Editing a minibinder against the flagellar chaperone FliS

The target is the flagellar secretion chaperone FliS from Bacillales.

Target sequence: MGTQTRAAYKQNAFQTASPGELTLMLYNGCLKFIRLSASAMDKKDYETKNLNITKAQKIIRELMVTLRVENETTQQMLQLYDFAHDALVRANINNDANALDEADAIITEFRETWKEAIKIDRQQRYALGINNHE

Starting binder: SMLDKMLPIYSGASKNLTEAIEKHKKKEVGEKVVFKAVFMFIVMSRLVIKDGKKEAREKKENQ

Predicted starting complex, target first:
Amino acid sequence: MGTQTRAAYKQNAFQTASPGELTLMLYNGCLKFIRLSASAMDKKDYETKNLNITKAQKIIRELMVTLRVENETTQQMLQLYDFAHDALVRANINNDANALDEADAIITEFRETWKEAIKIDRQQRYALGINNHE
Amino acid sequence: SMLDKMLPIYSGASKNLTEAIEKHKKKEVGEKVVFKAVFMFIVMSRLVIKDGKKEAREKKENQ
Repeated sequence: MGTQTRAAYKQNAFQTASPGELTLMLYNGCLKFIRLSASAMDKKDYETKNLNITKAQKIIRELMVTLRVENETTQQMLQLYDFAHDALVRANINNDANALDEADAIITEFRETWKEAIKIDRQQRYALGINNHE
Repeated sequence: SMLDKMLPIYSGASKNLTEAIEKHKKKEVGEKVVFKAVFMFIVMSRLVIKDGKKEAREKKENQ
């Protein structure tokens, strides 16, 4: 909902990824690395765990840097991203699977809510007859 | 629990949604501001539900 529906529909005619879809790809990538880290931690492969946590943290920092902080709501979104990032720090330092689950939960709910927002926007455009054209 | 650490963020999301709706009624903000507030409130609500389910499952597994 940050870049809203206008940018999404302009790109679908020409590219494989709209701004909304690019954000979704970041969530998916972050969760991929968190889950690879969880598997590595379970196997006591601490080098692979650290590599994947570092990659997940980089994605969270990208989400935070590109977030336009304009009001109290976007400040709260930033705080939630920061909490997920701090959870990954704790997971990495302490080999704490519960902290890793905290980060996973946060990013998962962003992803699922973002998916629903994109779906609702598309349905609204279809219901109004807007989305039938290239 | 994770919810205890996140309680200020959850409370803020609820407050921000209420304020965004009131400002929208007064035509002080647009629909995009309301959508962002709804989005954040939904994210926090889903996290609360997920944390509650996790705590219930963990208590069962630990007993």

All structures and effects described here come from computation, and none has been measured in an experiment.

Were the binder to take on Phe39Ile, the edit in round 1, the predicted result would be a large loss of binding. Phe39, on the binder's second helix, rests against the target's Met77, Phe110, Thr113 and Trp114. With isoleucine there, the binder cannot be placed reliably, which suggests that the starting design depends on the broad ring to cover this mostly nonpolar patch. The start remains the current lead.

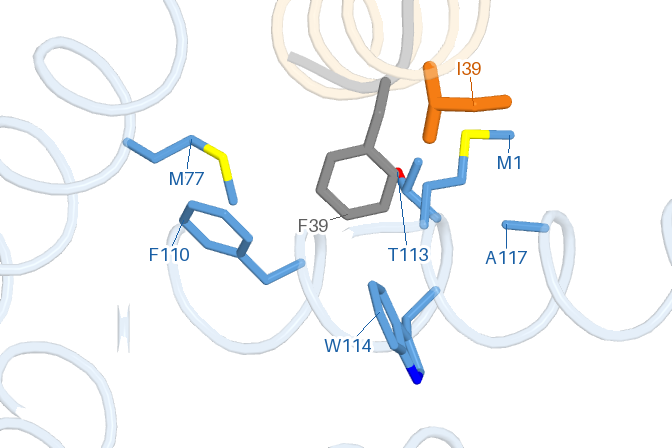
Phe39Ile laid onto the earlier design's pose, with the old side chain in gray, the new one in orange, and target residues including Met77, Phe110 and Trp114 in blue. The close-ups each come from a single predicted structure, whose polar contacts are dashed; the text counts only contacts that most of the models share.

In round 2, the prediction for Ala37Asn is strongly unfavorable. Ala37, also on the second helix, only grazes the target's Thr73, and the variant has no dependable bound structure. So slight a contact explains little, though asparagine is bulkier and less suited to a helix than alanine. Alanine stays.

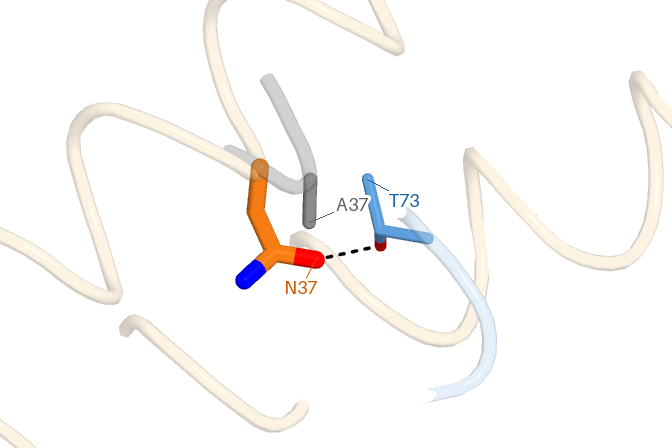
Ala37Asn beside the target's Thr73.

Once Phe39Val is made in round 3, the modeled interaction is undermined, though less severely than with isoleucine. The binder's placement is again uncertain. A small, branched side chain probably cannot replace the ring's reach from Met77 to Trp114 of the target in this design, and the edit is dropped.

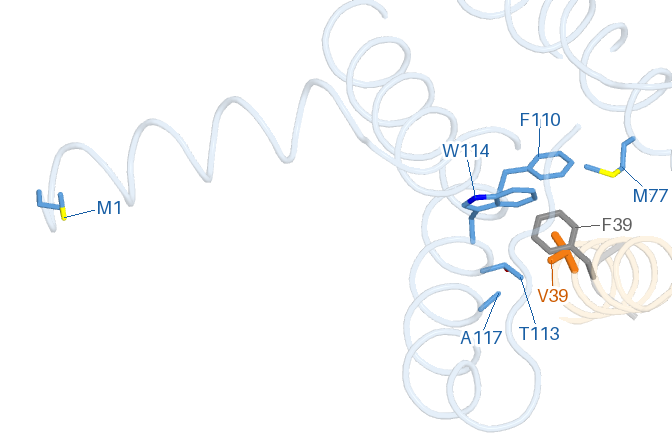
Phe39Val among target residues including Met77, Phe110, Thr113 and Trp114.

The modeled complex in round 4 suggests that Ile9Leu tightens binding. On the binder's first helix, both side chains only brush the target's Gln76, Gln79 and Leu80, so the local contacts don't explain the gain. Elsewhere, binder Met2 now meets target Ile106. Leucine favors helices more than isoleucine does and may help this one settle. The variant becomes the current lead.

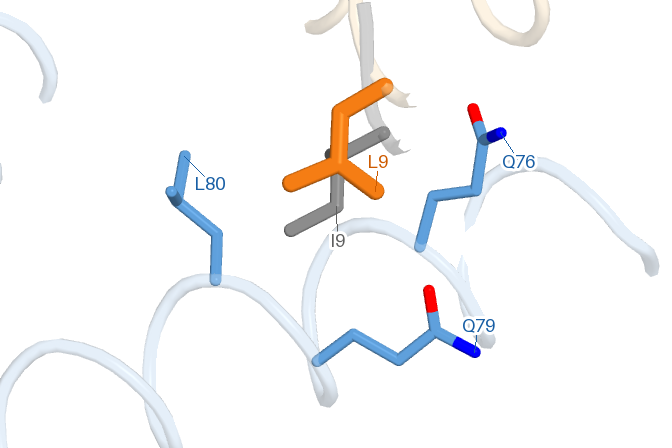
Ile9Leu near the target's Gln76, Gln79 and Leu80.

Were the current lead to take on Asn16Arg in round 5, a large loss of binding would be expected. Asn16, on the first helix, hydrogen bonds to the target's Gln76, while the arginine variant yields no trustworthy complex to inspect. The long, charged side chain may fit poorly where a compact amide sits. The edit is set aside.

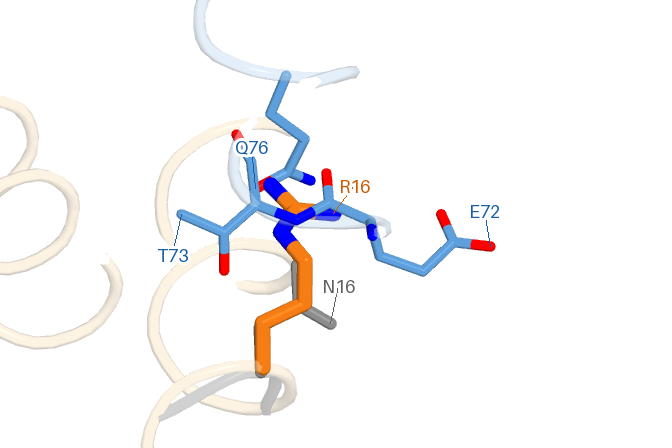
Asn16Arg laid onto the earlier design's pose, with the target's Glu72, Thr73 and Gln76.

Round 6 tries Leu9Tyr/Met40Trp, and the computed effect on binding is very unfavorable. Met40, on the second helix, nestles among the target's Thr73, Gln76, Met77 and Leu80, and binder Leu9 skims the same stretch. The variant cannot be positioned with confidence. Large rings could crowd this surface, but neither edit can be blamed alone, and neither is kept.

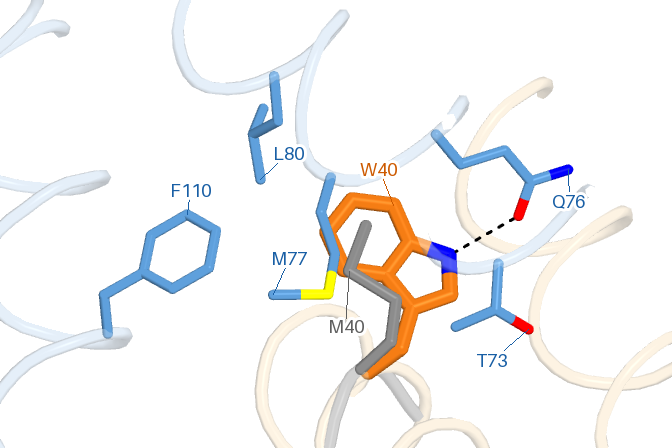
Met40Trp with the target's Thr73, Gln76, Met77, Leu80 and Phe110.

Once Lys36Glu is made in round 7, the predicted interaction is strengthened. Lys36, on the second helix, hardly reaches the target's Glu70, Thr73 and Thr74, whereas glutamate hydrogen bonds to its Asn71. Binder Lys32 also gains a salt bridge to target Glu70, and binder Leu9 settles against target Gln79. A shorter, acidic side chain seems to suit this spot beside a target loop. This is now the current lead.

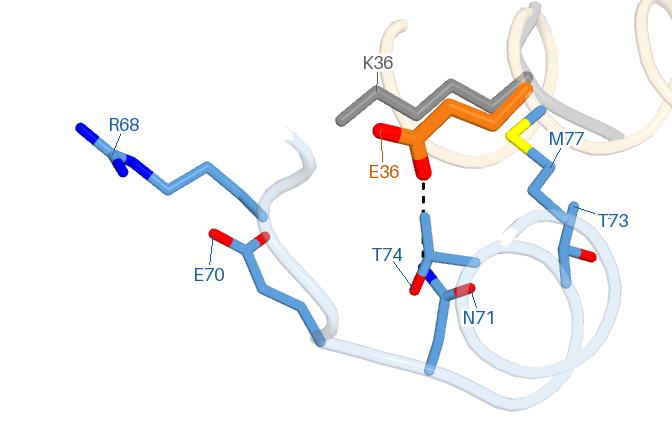
Lys36Glu with target residues including Glu70, Asn71, Thr73 and Thr74.

In round 8, the model suggests that Ala13Leu loosens binding. Ala13, on the first helix, makes a backbone hydrogen bond to the target's Gln76. Leucine presses against that residue instead. Binder Met40 trades target Gln76 and Leu80 for Phe110, and binder Phe39 loses target Met77. The added bulk appears to disturb the neighboring packing, so alanine is retained.

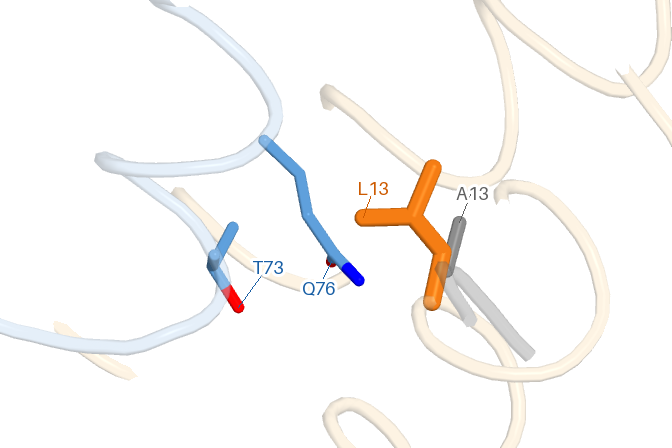
Ala13Leu next to the target's Thr73 and Gln76.

Were the binder to adopt Lys32Val/Asp51Phe, as it does in round 9, the predicted result would be a large improvement in binding. Both positions lie on the second helix. Val32 gives up the salt bridge to target Glu70 and makes no lasting contact. Asp51 had no steady partner, but Phe51 lies against the target's Glu102 and Ala105. Binder Leu9 also shifts from target Gln79 to Leu80 and Phe83, and binder Lys54 gains a hydrogen bond to target Asn98.

Replacing a negative charge near the target's Glu102 with a ring that can pack is a plausible source of the gain, although neither edit is tested alone. Both are carried into the current lead.

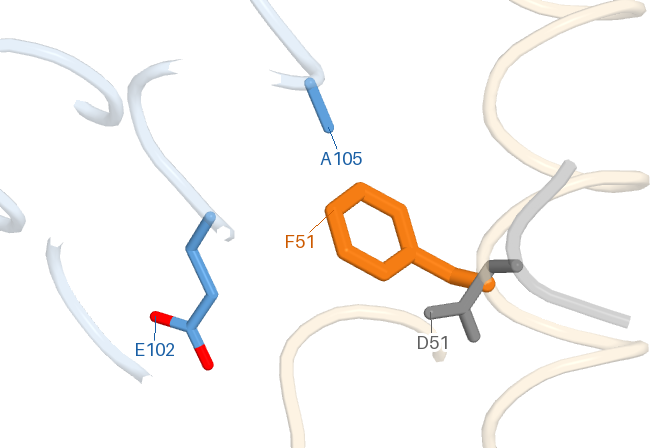
Asp51Phe with the target's Glu102 and Ala105.

The prediction for Asn16Arg/Glu36His in round 10 is strongly unfavorable. Arg16 exchanges the hydrogen bond to target Gln76 for packing and a salt bridge with target Glu72. His36 touches the target's Thr73, losing glutamate's hold on Asn71 and Thr74, and binder Leu47 slips off target Ala105. Arginine was already costly alone, so histidine's share is unclear. Despite the new salt bridge, the pair is dropped.

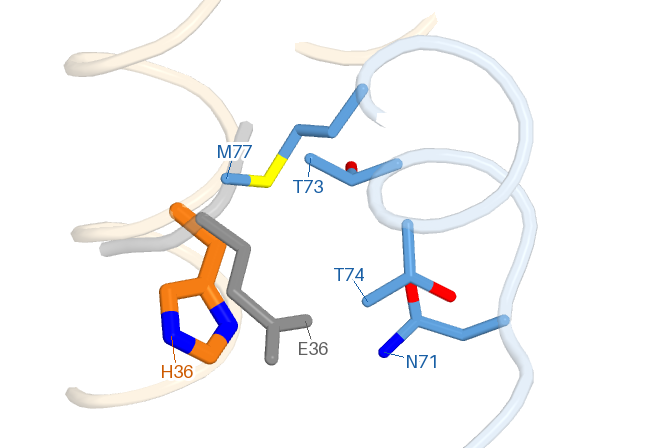
Glu36His with the target's Asn71, Thr73, Thr74 and Met77.

Once Arg46Glu is made in round 11, the computed interaction is weakened. Arg46, on the second helix, forms a salt bridge with the target's Glu109 and a hydrogen bond to its Thr113. Glutamate still touches Glu109 but loses those bonds and brings like charges together, which probably accounts for the decline. Arginine stays.

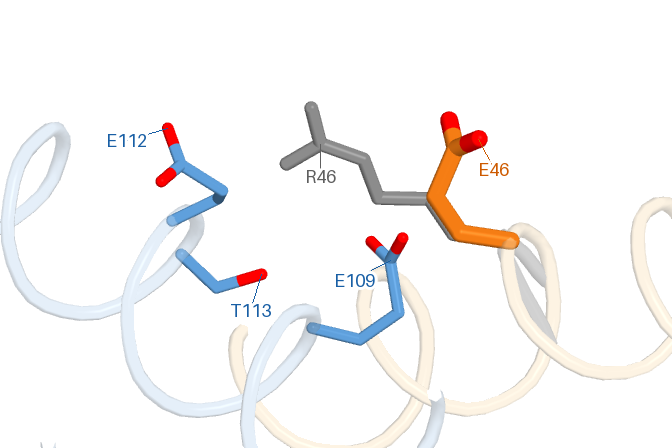
Arg46Glu with the target's Glu109, Glu112 and Thr113.

The modeled complex in round 12 suggests that Phe35Asp/Ala37Tyr loosens binding greatly. Phe35, on the second helix, covers the target's Trp114 and Ala117, which aspartate leaves behind. Tyr37 leans on target Thr73, while binder Asn16, Val43 and Leu47 lose contact with target Gln76, Glu109 and Ala105, respectively. Lost nonpolar packing and extra bulk at position 37 could each contribute. Neither edit goes forward.

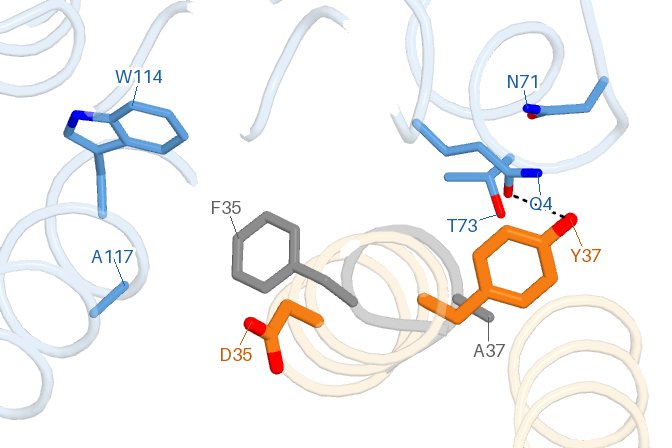
Phe35Asp/Ala37Tyr with target residues including Thr73, Trp114 and Ala117.

Were the binder to take on Lys5Arg/Glu36Asp in round 13, essentially no change in binding would be expected. On the first helix, Arg5 behaves like lysine, touching the target's Phe83 near the like charge of its Arg90. Asp36 rests on target Met77 in place of Asn71 and Thr74. Unless the edits offset each other, the hydrogen bond to Asn71 looks dispensable. The current lead stands.

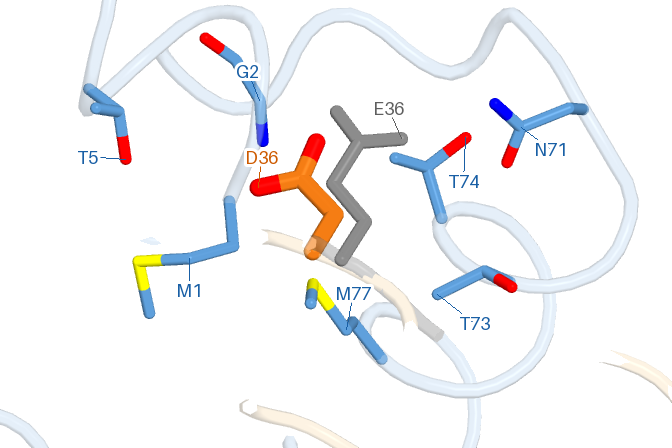
Glu36Asp with target residues including Asn71, Thr73, Thr74 and Met77.

For Lys5Tyr in round 14, the computed effect is about neutral. Tyrosine keeps the contact with target Phe83, removes the charge near target Arg90 and hydrogen bonds to target Gln79. Binder Met2 and Met6 find new packing, but Met6 and Leu9 come off Phe83, and binder Asn16 loses its bond to target Gln76. Gains and losses may cancel, and lysine is kept.

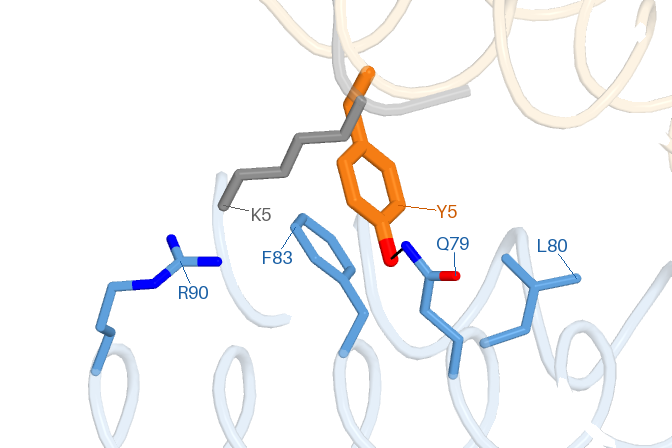
Lys5Tyr with the target's Gln79, Leu80, Phe83 and Arg90.

Once Lys54Leu is made in round 15, the predicted interaction is undermined. Lys54, far along the second helix, hydrogen bonds to the target's Asn98, while leucine finds no stable partner. Binder Lys50 and Phe51 also lose their packing on target Ala105 and Glu102, respectively. The long polar side chain may help hold this end of the helix in place, and it stays.

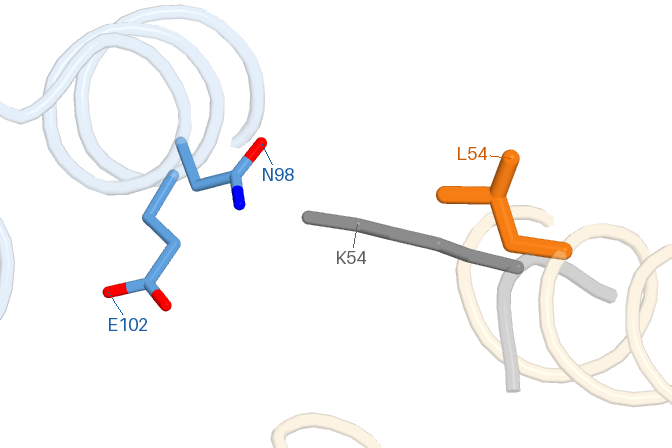
Lys54Leu near the target's Asn98 and Glu102.

In round 16, the model suggests that Val43Ile leaves binding much as it is in the current lead. From the middle of the second helix, either side chain sits against the target's Glu109, Phe110 and Thr113. The site seems to have room for an extra carbon without rewarding it, so valine remains.

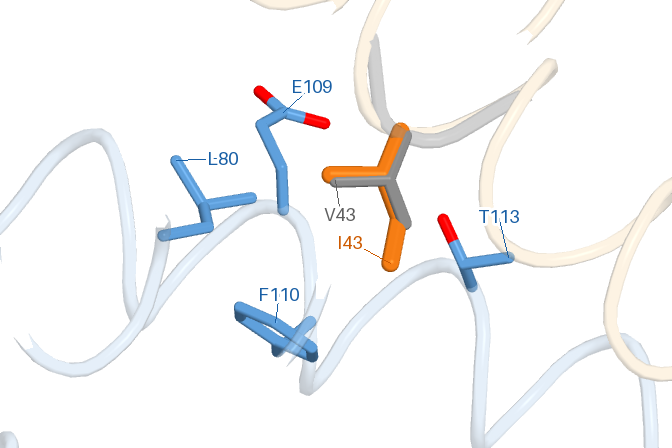
Val43Ile with the target's Leu80, Glu109, Phe110 and Thr113.

Were the binder to take on Asn16Lys/Lys50Gly in round 17, the predicted result would be a loss of binding. Lys16 swaps the hydrogen bond to target Gln76 for a salt bridge with target Glu72. On the second helix, Gly50 gives up packing on the target's Ala105 and a salt bridge with its Glu109, and glycine also tends to destabilize helices. Either edit could be responsible, and both are dropped.

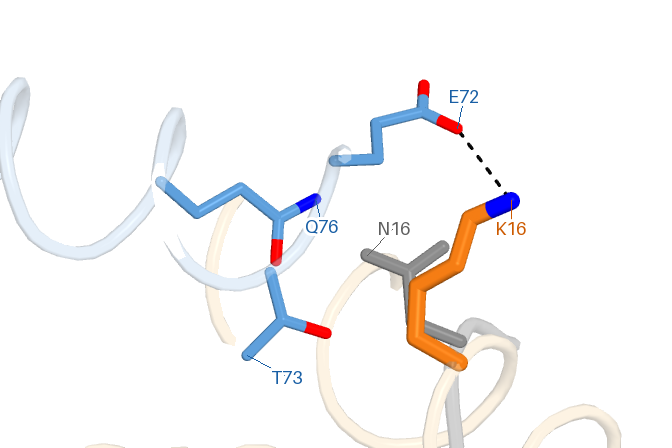
Asn16Lys with the target's Glu72, Thr73 and Gln76.

The prediction for Ile42Val in round 18 shows no real effect on binding. This second-helix position touches the target's Thr113 with either side chain, so isoleucine's extra carbon apparently adds little. The current lead is unchanged.

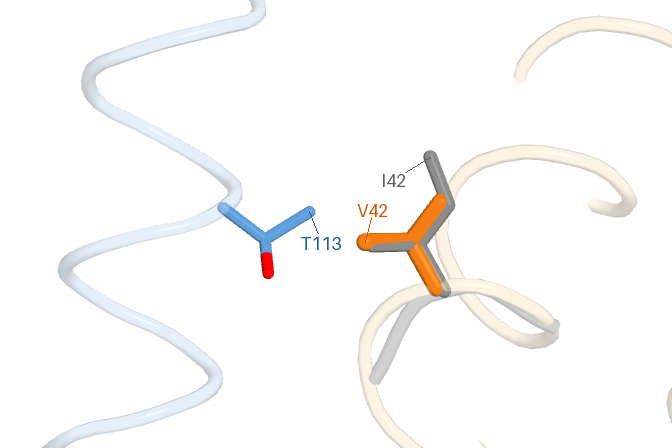
Ile42Val beside the target's Thr113.

Once Phe39Ile is made in round 19, this time on the current lead, the modeled interaction is roughly preserved. Isoleucine keeps the target's Met77, Thr113 and Trp114, and exchanges Phe110 for Ala117. Binder Arg46 gains a salt bridge to target Glu116, while binder Asn16 loses its bond to target Gln76. The same edit was very costly in round 1, so the edits kept since then may have made the interface less reliant on this ring. Phenylalanine stays.

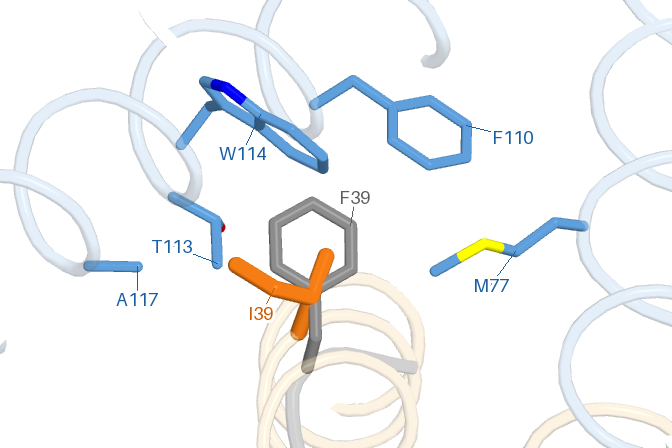
Phe39Ile with the target's Met77, Phe110, Thr113, Trp114 and Ala117.

The best design overall is the one from round 9, carrying Ile9Leu/Lys32Val/Lys36Glu/Asp51Phe. It is predicted to bind far better than the start, and its interface is modeled with confidence.

Final binder: SMLDKMLPLYSGASKNLTEAIEKHKKKEVGEVVVFEAVFMFIVMSRLVIKFGKKEAREKKENQ

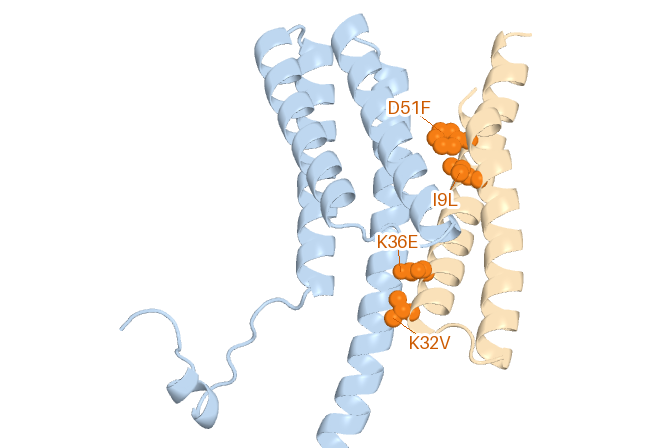
The whole final complex, with the target in pale blue, the binder in pale orange and the side chains that differ from the start as orange spheres.

Against FliS, the predictions favor a nonpolar binder face with polar partners around it. The binder's Met6, Leu9, Met40, Met44 and Leu47 gather around target Leu80, with leucine preferred over isoleucine at position 9. Binder Phe35, Phe39 and Val43 cover the target surface around Phe110, Thr113 and Trp114. Phenylalanine is the safer choice at 39, since isoleucine is tolerated only in the improved design, while either valine or isoleucine serves at 42 and 43. Binder Phe51, favored together with Val32, extends the packing to target Glu102 and Ala105.

Around that face, the models favor a positive charge opposite target Glu109, clearly at binder Arg46 and possibly at Lys50. They also favor lysine at binder position 54, within reach of target Asn98, and an acidic side chain at binder position 36. They argue against enlarging the binder's Ala13 or Ala37, replacing its Asn16 with a long basic residue, or putting an acid at 46. On the weaker evidence of paired edits, they also discourage large rings at 9 and 40 together, and removing the ring at 35.